The target is a polyketide cyclase / dehydrase and lipid transport protein from Actinomycetes: MSGSPPFVDEHRITVGAPRERVWAAARDYCERSLVKDRDSPLFRLLGTEPRTGFTIAAQAPGKWLELEGRHRFAQYRLHFELDDLGGGSTGLAALTYADFPGLSGRVYRLLVVGSGGHRVAVRGMLRSISRSSRVD

The starting binder is an antibody Fv: VH: EVQLVQSGAEVKKPGSSVKVSCKASGGNFYGFIISWVRQAPGQGLEWMGGIVTDLGRTNYAQKFQGRVTITADESTSTAYMELSSLRSEDTAVYYCARTGFAPRMIEIWGQGTLVTVSS VL: NFMLTQPHSVSESPGKTVTISCTRSSGSIGSNFVYWYQQRPGSAPTTVIYRNSNRSSGVPDRFSGSIDSSSNSASLTISGLKTEDEADYYCQSYDSSTYSIVFGGGTKLTVL

Here is the predicted structure of the unmutated complex.
């Protein structure tokens, strides 16, 4: 297993806020909602590492933010990309990369990605970041 | 798989206008940027402008400011480029293109539309 | 507003290495990402390099991109040249202050 996990999908929204505010909102969302939650019974069942589900792997402040993690059925990376559209608006994209090893991984992929659950979760993340960036 | 399909070739007289369409199929173009790039025979690529499809915000190259109008219709997933006051120098292939995931990366190109301006 | 300057043409023999430069006229080359496109005659361009140095899917590893801040330029390097590499190559960046795309003038690569 060498290199980055395979690309899964991309989801995108336009946010009516400047890039710097969207960046702050995205970083705060990731820290509060994706990195800090370590006591989930689901995460324990899946065997997530880190136990919080994600860690911040890399970033370019104001431009992109990348998280990673793994568990029993997947090795994954979540990449947020920001694009200044002008007029106080920002393009916000979430790109998902994941490897689903073995038969159990392929079944897990079907249940999470094939069912549409992943799409709903990622779009929910994007909407939450959008809402937070416009309020503050 | 997203594809951009453009309207067919056109022959125009000097002084007239042309409007080229660009329909996205196989995917959503909502929230993306559609750019228009032209290429005169034997010449390089020349960016004309672009539109953020869900906002309607446009940016135009200075050379075309005042002559080009770019619009988008979300209900039909179609973008349009209209170039007015045509001259023989406007003879070119006109491409529409959709951005990829990286900022202002052009990832998906239409097939091109030849516009010939001659008397 | 800045320009990207490329050599008009380059040529080299099969198996050799060429480098196509892309020099930014004002502001830092590092301010915004550089992209590279290949265009074969009669076809639309295709992306070969994105974000300065990343190869697009399906692009051979003999294609590489780089940035040099001291010369304020980007470079596309093609090693192990093949006749199928004969094409026009364009660099592209963007101007954040005007939200516009900037293409280089293009380079015709001939493989002799």
């Amino acid at each position: 297993m060498s290199g980055s996990p395979p690309f899964v999908d991309e989801h995108r929204i336009t946010v009516g806020a400047p890039r710097e505010r969207v960046w702050a909102a995205a970083r705060d969302y990731c820290e509060r909602s994706l990195v800090k939650d370590r006591d989930s019974p689901l995460f324990r069942l899946l065997g997530t590492e880190p136990r919080t589900g994600f860690t911040i792997a890399a970033q370019a402040p104001g431009k992109w933010l990348e998280l990673e993690g793994r568990h029993r059925f997947a090795q994954y990376r979540l990449h947020f990309e920001l694009d200044d559209l002008g007029g106080g608006s920002t393009g916000l994209a979430a790109l998902t990369y994941a490897d689903f090893p073995g038969l159990s991984g392929r079944v897990y992929r079907l249940l999470v990605v094939g069912s549409g659950g992943h799409r709903v979760a990622v779009r929910g993340m994007l909407r939450s970041i959008s809402r937070s960036s416009r309020v503050d | 798989e997203v594809q951009l399909v453009q309207s067919g070739a056109e022959v125009k007289k000097p002084g007239s206008s042309v409007k080229v369409s660009c329909k996205a199929s196989g995917g959503n173009f909502y929230g993306f940027i559609i750019s228009w790039v032209r290429q005169a025979p034997g010449q390089g690529l020349e960016w004309m402008g672009g539109i953020v499809t869900d906002l309607g915000r446009t940016n135009y190259a200075q050379k075309f400011q005042g002559r080009v109008t770019i619009t988008a219709d979300e209900s039909t997933s179609t973008a349009y480029m209209e170039l007015s006051s045509l001259r023989s120098e406007d003879t070119a292939v006109y491409y529409c293109a959709r951005t990829g995931f990286a900022p202002r990366m052009i990832e998906i190109w239409g097939q091109g539309t030849l516009v010939t301006v001659s008397s | 507003n800045f320009m990207l300057t490329q050599p008009h043409s380059v040529s080299e023999s099969p198996g050799k290495t060429v480098t196509i430069s892309c020099t930014r006229s004002s502001g830092s080359i590092g301010s915004n990402f550089v992209y590279w496109y290949q265009q074969r005659p009669g076809s639309a361009p295709t992306t070969v390099i994105y974000r300065n140095s990343n190869r697009s899917s399906g692009v051979p590893d003999r294609f590489s991109g780089s940035i040099d801040s001291s010369s304020n330029s980007a470079s596309l390097t093609i090693s192990g040249l093949k006749t199928e590499d004969e094409a026009d190559y364009y660099c592209q960046s963007y101007d954040s202050s005007t939200y516009s795309i900037v293409f280089g003038g293009g380079t015709k690569l001939t493989v002799l």

The site lies mainly on target strands that present charged R12, E81 and D83 alongside polar T14 and hydrophobic L85. Numbering is sequential along each chain, and binder residues are labelled heavy or light. All structures and binding effects described here are computed, and none has been measured.

## Light R51W

The first candidate, light R51W, shows a large predicted loss. In the parent sequence, light R51 in CDR-L2 forms a salt bridge with target E81. The mutant cannot be placed reliably, probably because a bulky, neutral indole cannot replace that charge pair.

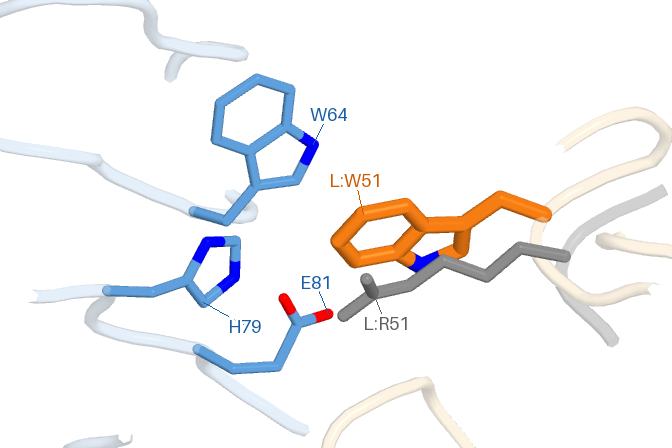
Light R51W, with the old side chain in gray, the new one in orange, and target W64, H79 and E81 in blue. Here and below, any dashes link polar atoms that lie close in one sampled model; only those that persist from model to model count as bonds in the text.

## Heavy L55N

Predicted binding is reduced by heavy L55N. The CDR-H2 leucine rests against target T14, whereas the asparagine candidate has no dependable pose. A polar amide may be a poorer partner for the threonine methyl group.

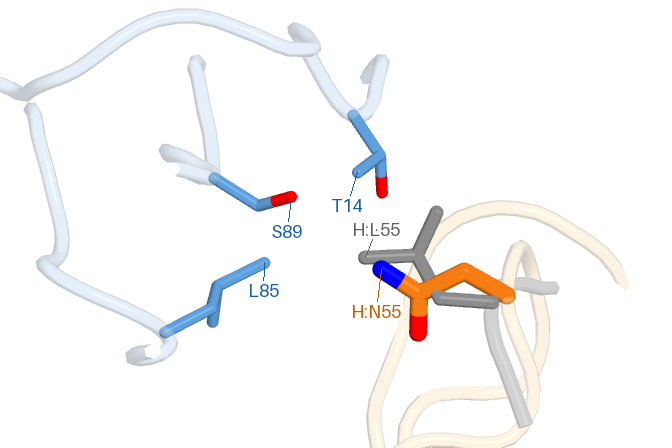
Heavy L55N with target T14, L85 and S89.

## Light Y99I

With light Y99I, the modelled interface deteriorates. The CDR-L3 tyrosine lies along target D84, L85 and G86. The new contacts are uncertain, but a short, branched side chain plausibly covers this stretch less well than a flat ring.

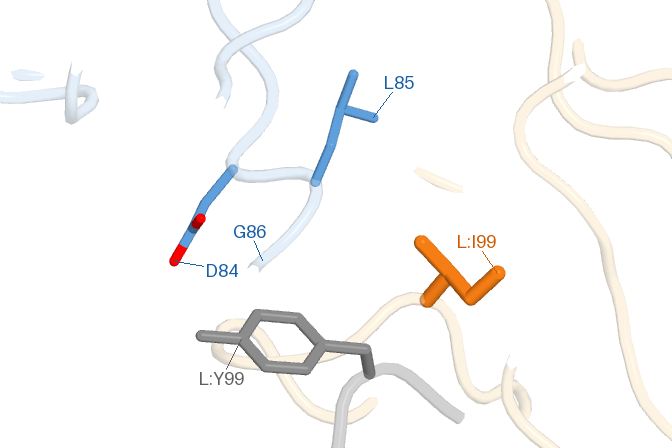
Light Y99I laid onto the parent pose, beside target D84, L85 and G86.

## Heavy R104S

Heavy R104S makes predicted binding much weaker. This CDR-H3 arginine forms a salt bridge with target D83 and a hydrogen bond to the backbone of target D84. Serine has neither its charge nor its reach, which may be why no clear binding mode emerges.

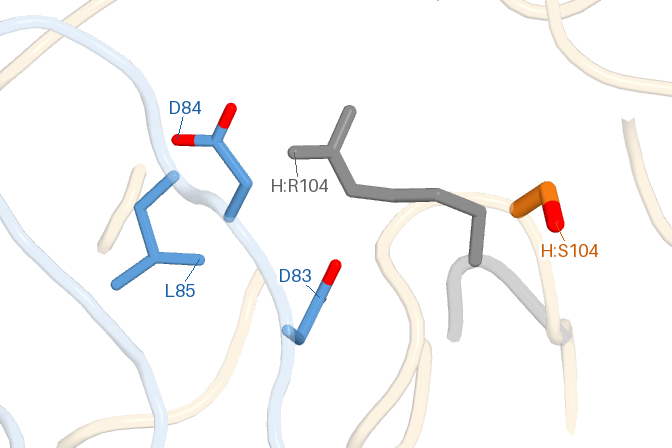
Heavy R104S superimposed on the parent pose, with target D83, D84 and L85.

## Light S31G

Predicted binding is essentially unchanged by light S31G. Serine and glycine both only graze target K63, so this CDR-L1 position appears peripheral. The mutation is not retained.

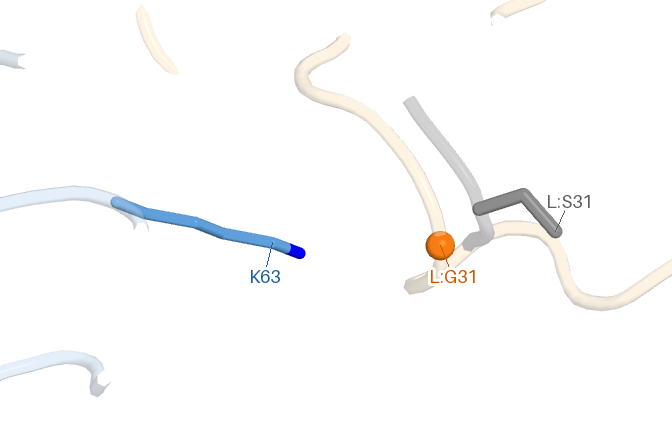
Light S31G with target K63.

## Heavy P103V

The predicted effect of heavy P103V is strongly negative. Proline sits against target E81 and D83, and the valine candidate has no well-defined placement. Because proline restricts the backbone, it may hold CDR-H3 in a shape that valine does not maintain.

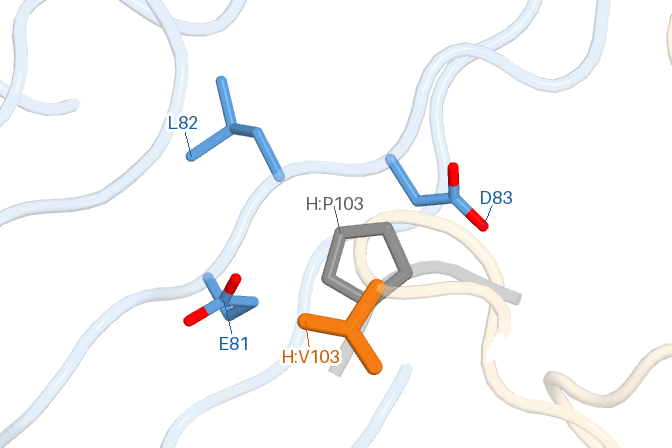
Heavy P103V laid onto the parent pose, with target E81, L82 and D83.

## Heavy I33R

Heavy I33R brings a large predicted loss. The CDR-H1 isoleucine makes a hydrophobic contact with target L85. The mutant's orientation is unresolved, but a long, charged side chain is probably hard to accommodate against that leucine.

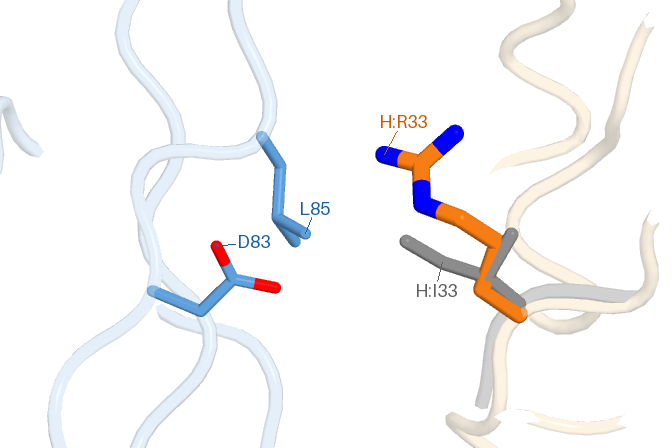
Heavy I33R superimposed on the parent pose, near target D83 and L85.

## Heavy G31S

Predicted binding is improved by heavy G31S, and this candidate becomes the parent sequence. Glycine makes a backbone hydrogen bond to target R12, whereas serine packs against that residue.

The surrounding contacts also shift. Heavy F101 leaves target L95 and meets target R12, and heavy R57 gains a hydrogen bond to the target L85 backbone. Against this, heavy F32 and I33 lose their respective contacts with target R12 and L85, and heavy R98 comes near the like-charged target R12. The benefit may therefore reflect a resettling of the loops as much as the serine contact itself.

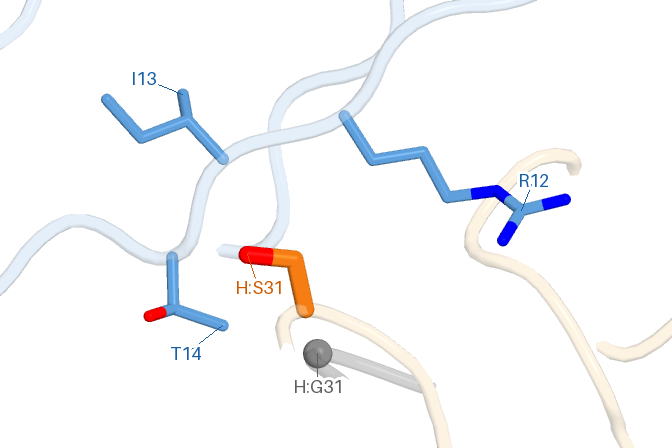
Heavy G31S with target R12, I13 and T14.

## Heavy G100E

The modelled interface deteriorates sharply with heavy G100E. The CDR-H3 glycine makes only glancing contact with target R12 and D83, and the mutant yields no trustworthy pose. Glutamate could in principle pair with target R12, but repulsion from acidic residues such as target D83 and E10 may dominate.

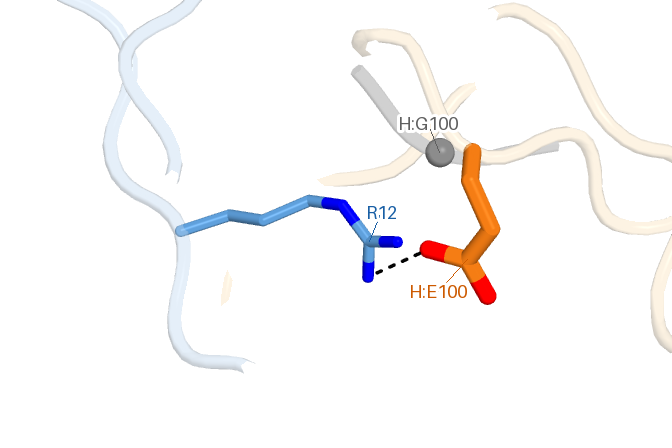
Heavy G100E with target R12.

## Heavy F101W

Heavy F101W leaves predicted binding about the same and is not carried forward. Both rings contact target R12, T14, L85 and G91, while tryptophan trades target L92 for I13 and D83. This surface appears to accept either aromatic residue without rewarding the larger one.

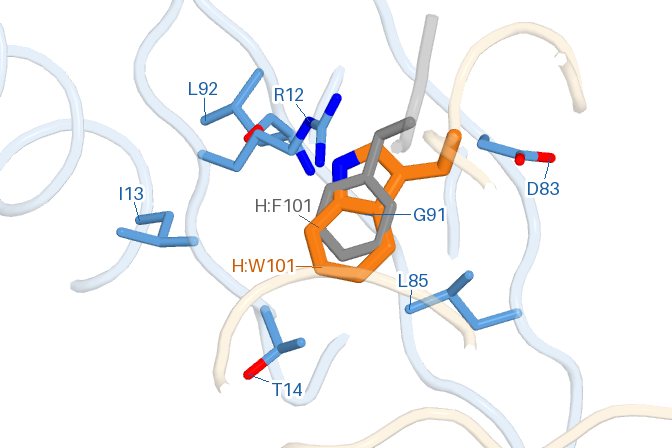
Heavy F101W among target R12, I13, T14, D83, L85, G91 and L92.

## Heavy S31V

The predicted effect of heavy S31V is roughly neutral, so serine stays. Packing against target R12 gives way to a backbone hydrogen bond with the same residue. Since valine does about as well, the serine hydroxyl is unlikely to explain the earlier advantage over glycine; a less flexible backbone might.

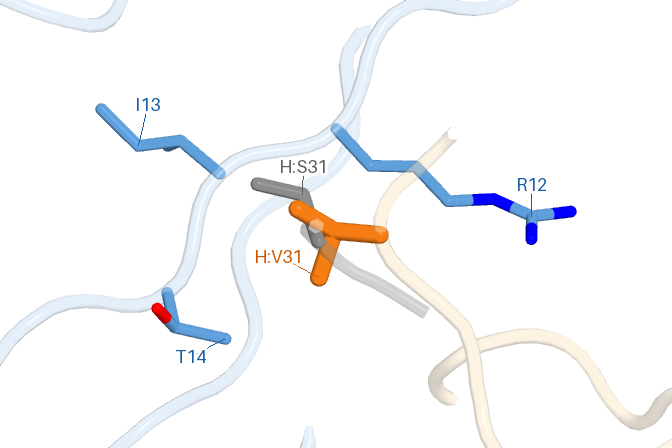
Heavy S31V with target R12, I13 and T14.

## Heavy R104I

Predicted binding is weaker with heavy R104I. Isoleucine still packs against target D83 and makes a backbone hydrogen bond to it, but the salt bridge and the bond to target D84 disappear. Among other shifts, heavy N59 replaces heavy R57 in bonding to the target L85 backbone, and heavy S31 leaves target R12. The new contacts apparently do not compensate for the missing charge pair.

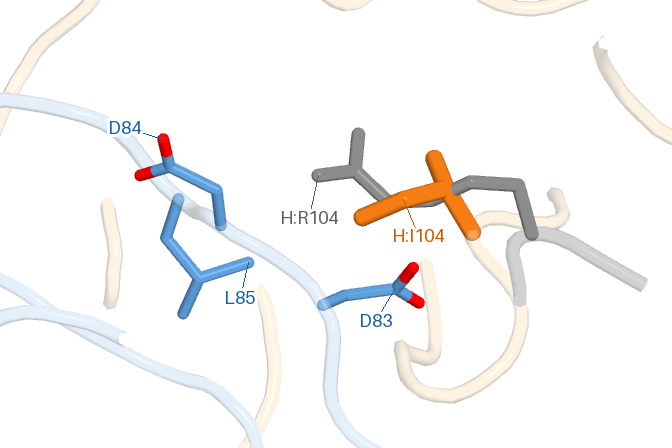
Heavy R104I with target D83, D84 and L85.

## Heavy G100K

Heavy G100K produces a large predicted gain and joins heavy G31S in the parent sequence. Where glycine scarcely reaches the target, lysine forms a salt bridge with target E10 and lies against target R12, despite their like charges.

Heavy F101 adds a backbone hydrogen bond to target R12 and contact with target I13, and heavy A102 meets target E81, although heavy P103 loses target D83. Two like-charge pairings also disappear: heavy R98 with target R12, and heavy E107 with target E10. The opposite results for lysine and glutamate suggest that complementing target E10 matters more here than avoiding target R12.

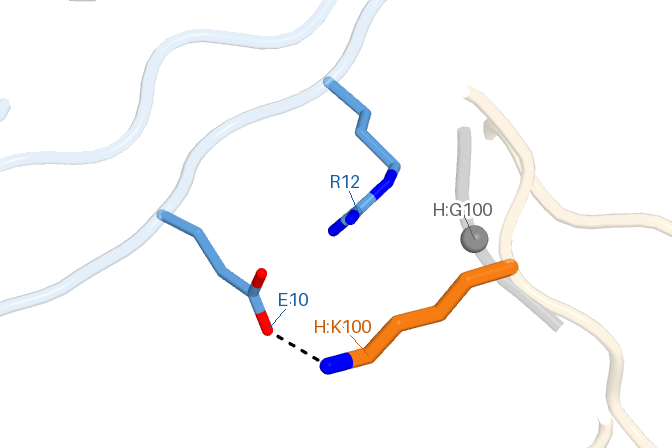
Heavy G100K with target E10 and R12.

## Heavy A102I

Heavy A102I reduces predicted binding. Alanine touches target E81 and makes a backbone hydrogen bond to target D83. Isoleucine spreads over target E81, L82, D83, L92 and A93, and its backbone bond goes to target R12 instead. Meanwhile, heavy F101 loses its own bond to that arginine, and heavy P103 and R104 lose packing against target E81 and D83, respectively. The added bulk seems to win contacts by displacing the rest of the loop.

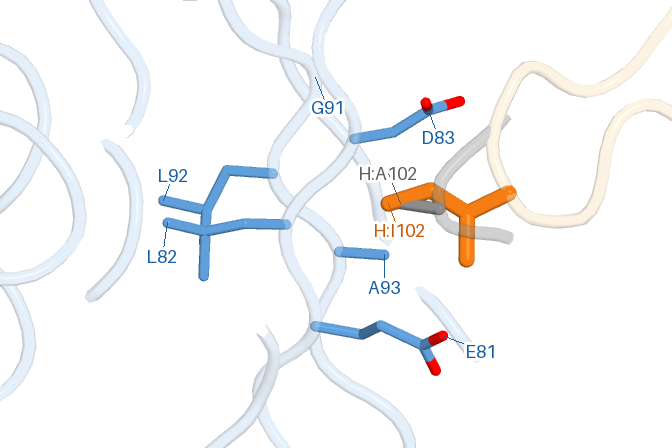
Heavy A102I with target E81, L82, D83, G91, L92 and A93.

## Heavy R104G

With heavy R104G, predicted binding is greatly reduced. Glycine removes the side chain that engages target D83 and D84, and the bound arrangement becomes uncertain. Added loop flexibility may compound the loss.

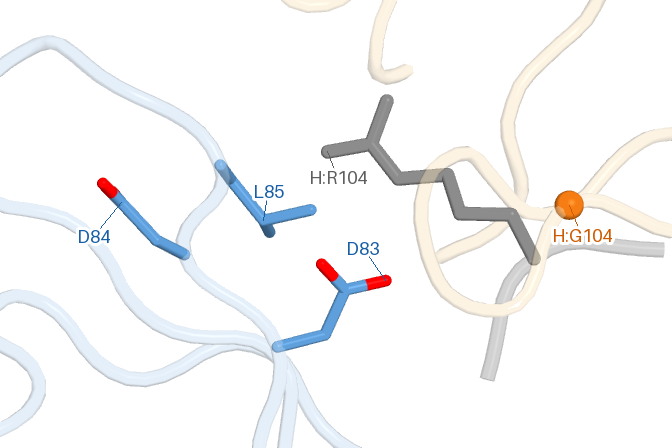
Heavy R104G laid onto the parent pose, with target D83, D84 and L85.

## Heavy R104L

Heavy R104L has a negative predicted effect. Leucine makes only a backbone hydrogen bond to target D83, giving up the arginine's packing, salt bridge and bond to target D84, while heavy A102 gains contact with target A93. Leucine and isoleucine cost less here than serine and glycine, although the parent sequences differ. This suggests that bulk fills part of the arginine's role, and that its charged tip supplies the rest.

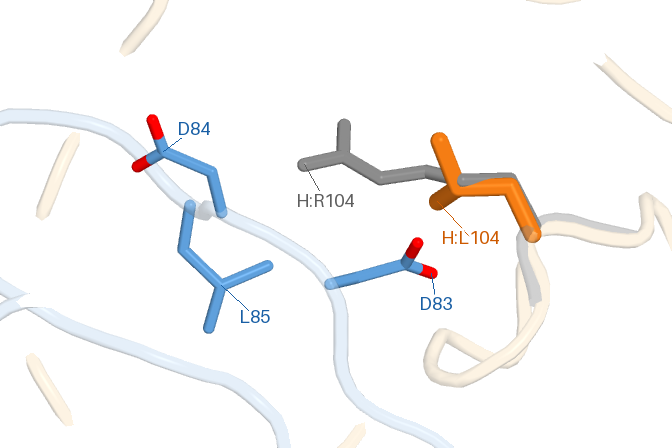
Heavy R104L with target D83, D84 and L85.

## Final design and target preferences

The best design carries heavy G31S and G100K, with a confidently modelled interface and much stronger predicted binding than the starting Fv: VH: EVQLVQSGAEVKKPGSSVKVSCKASGGNFYSFIISWVRQAPGQGLEWMGGIVTDLGRTNYAQKFQGRVTITADESTSTAYMELSSLRSEDTAVYYCARTKFAPRMIEIWGQGTLVTVSS VL: NFMLTQPHSVSESPGKTVTISCTRSSGSIGSNFVYWYQQRPGSAPTTVIYRNSNRSSGVPDRFSGSIDSSSNSASLTISGLKTEDEADYYCQSYDSSTYSIVFGGGTKLTVL

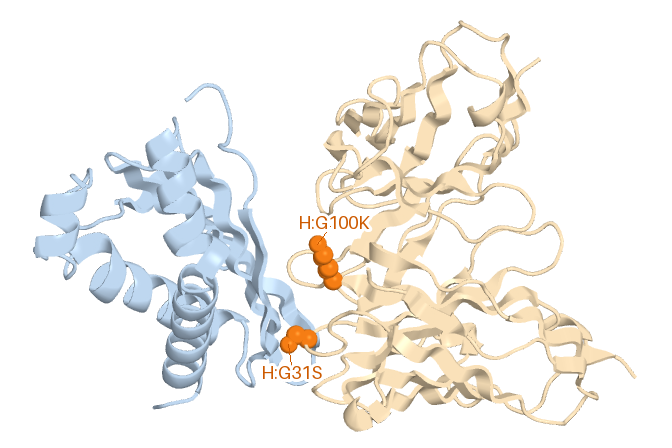
The final complex, with the target in pale blue, the binder in pale orange, and the side chains from heavy G31S and G100K as orange spheres.

The predictions favor positive side chains facing the target's acidic residues: heavy K100 at target E10, heavy R104 at target D83 and, judging from the starting design, light R51 at target E81. Within CDR-H3, they favor an aromatic ring at heavy 101, a small residue at heavy 102 and proline at heavy 103. Around this core, the preferred residues are serine or valine at heavy 31 beside target R12, leucine at heavy 55 against target T14, and tyrosine at light 99 along target D84 to G86. Heavy V52, D54 and R57 also contact the target, but no candidate tests them.

The predictions disfavor removing the salt-bridging arginines, placing an acid at heavy 100, or putting arginine at heavy 33 near target L85. Extra bulk is not a benefit in itself: it is neutral at heavy 101 and brings a predicted loss at heavy 102, where neighboring loop residues give up contacts.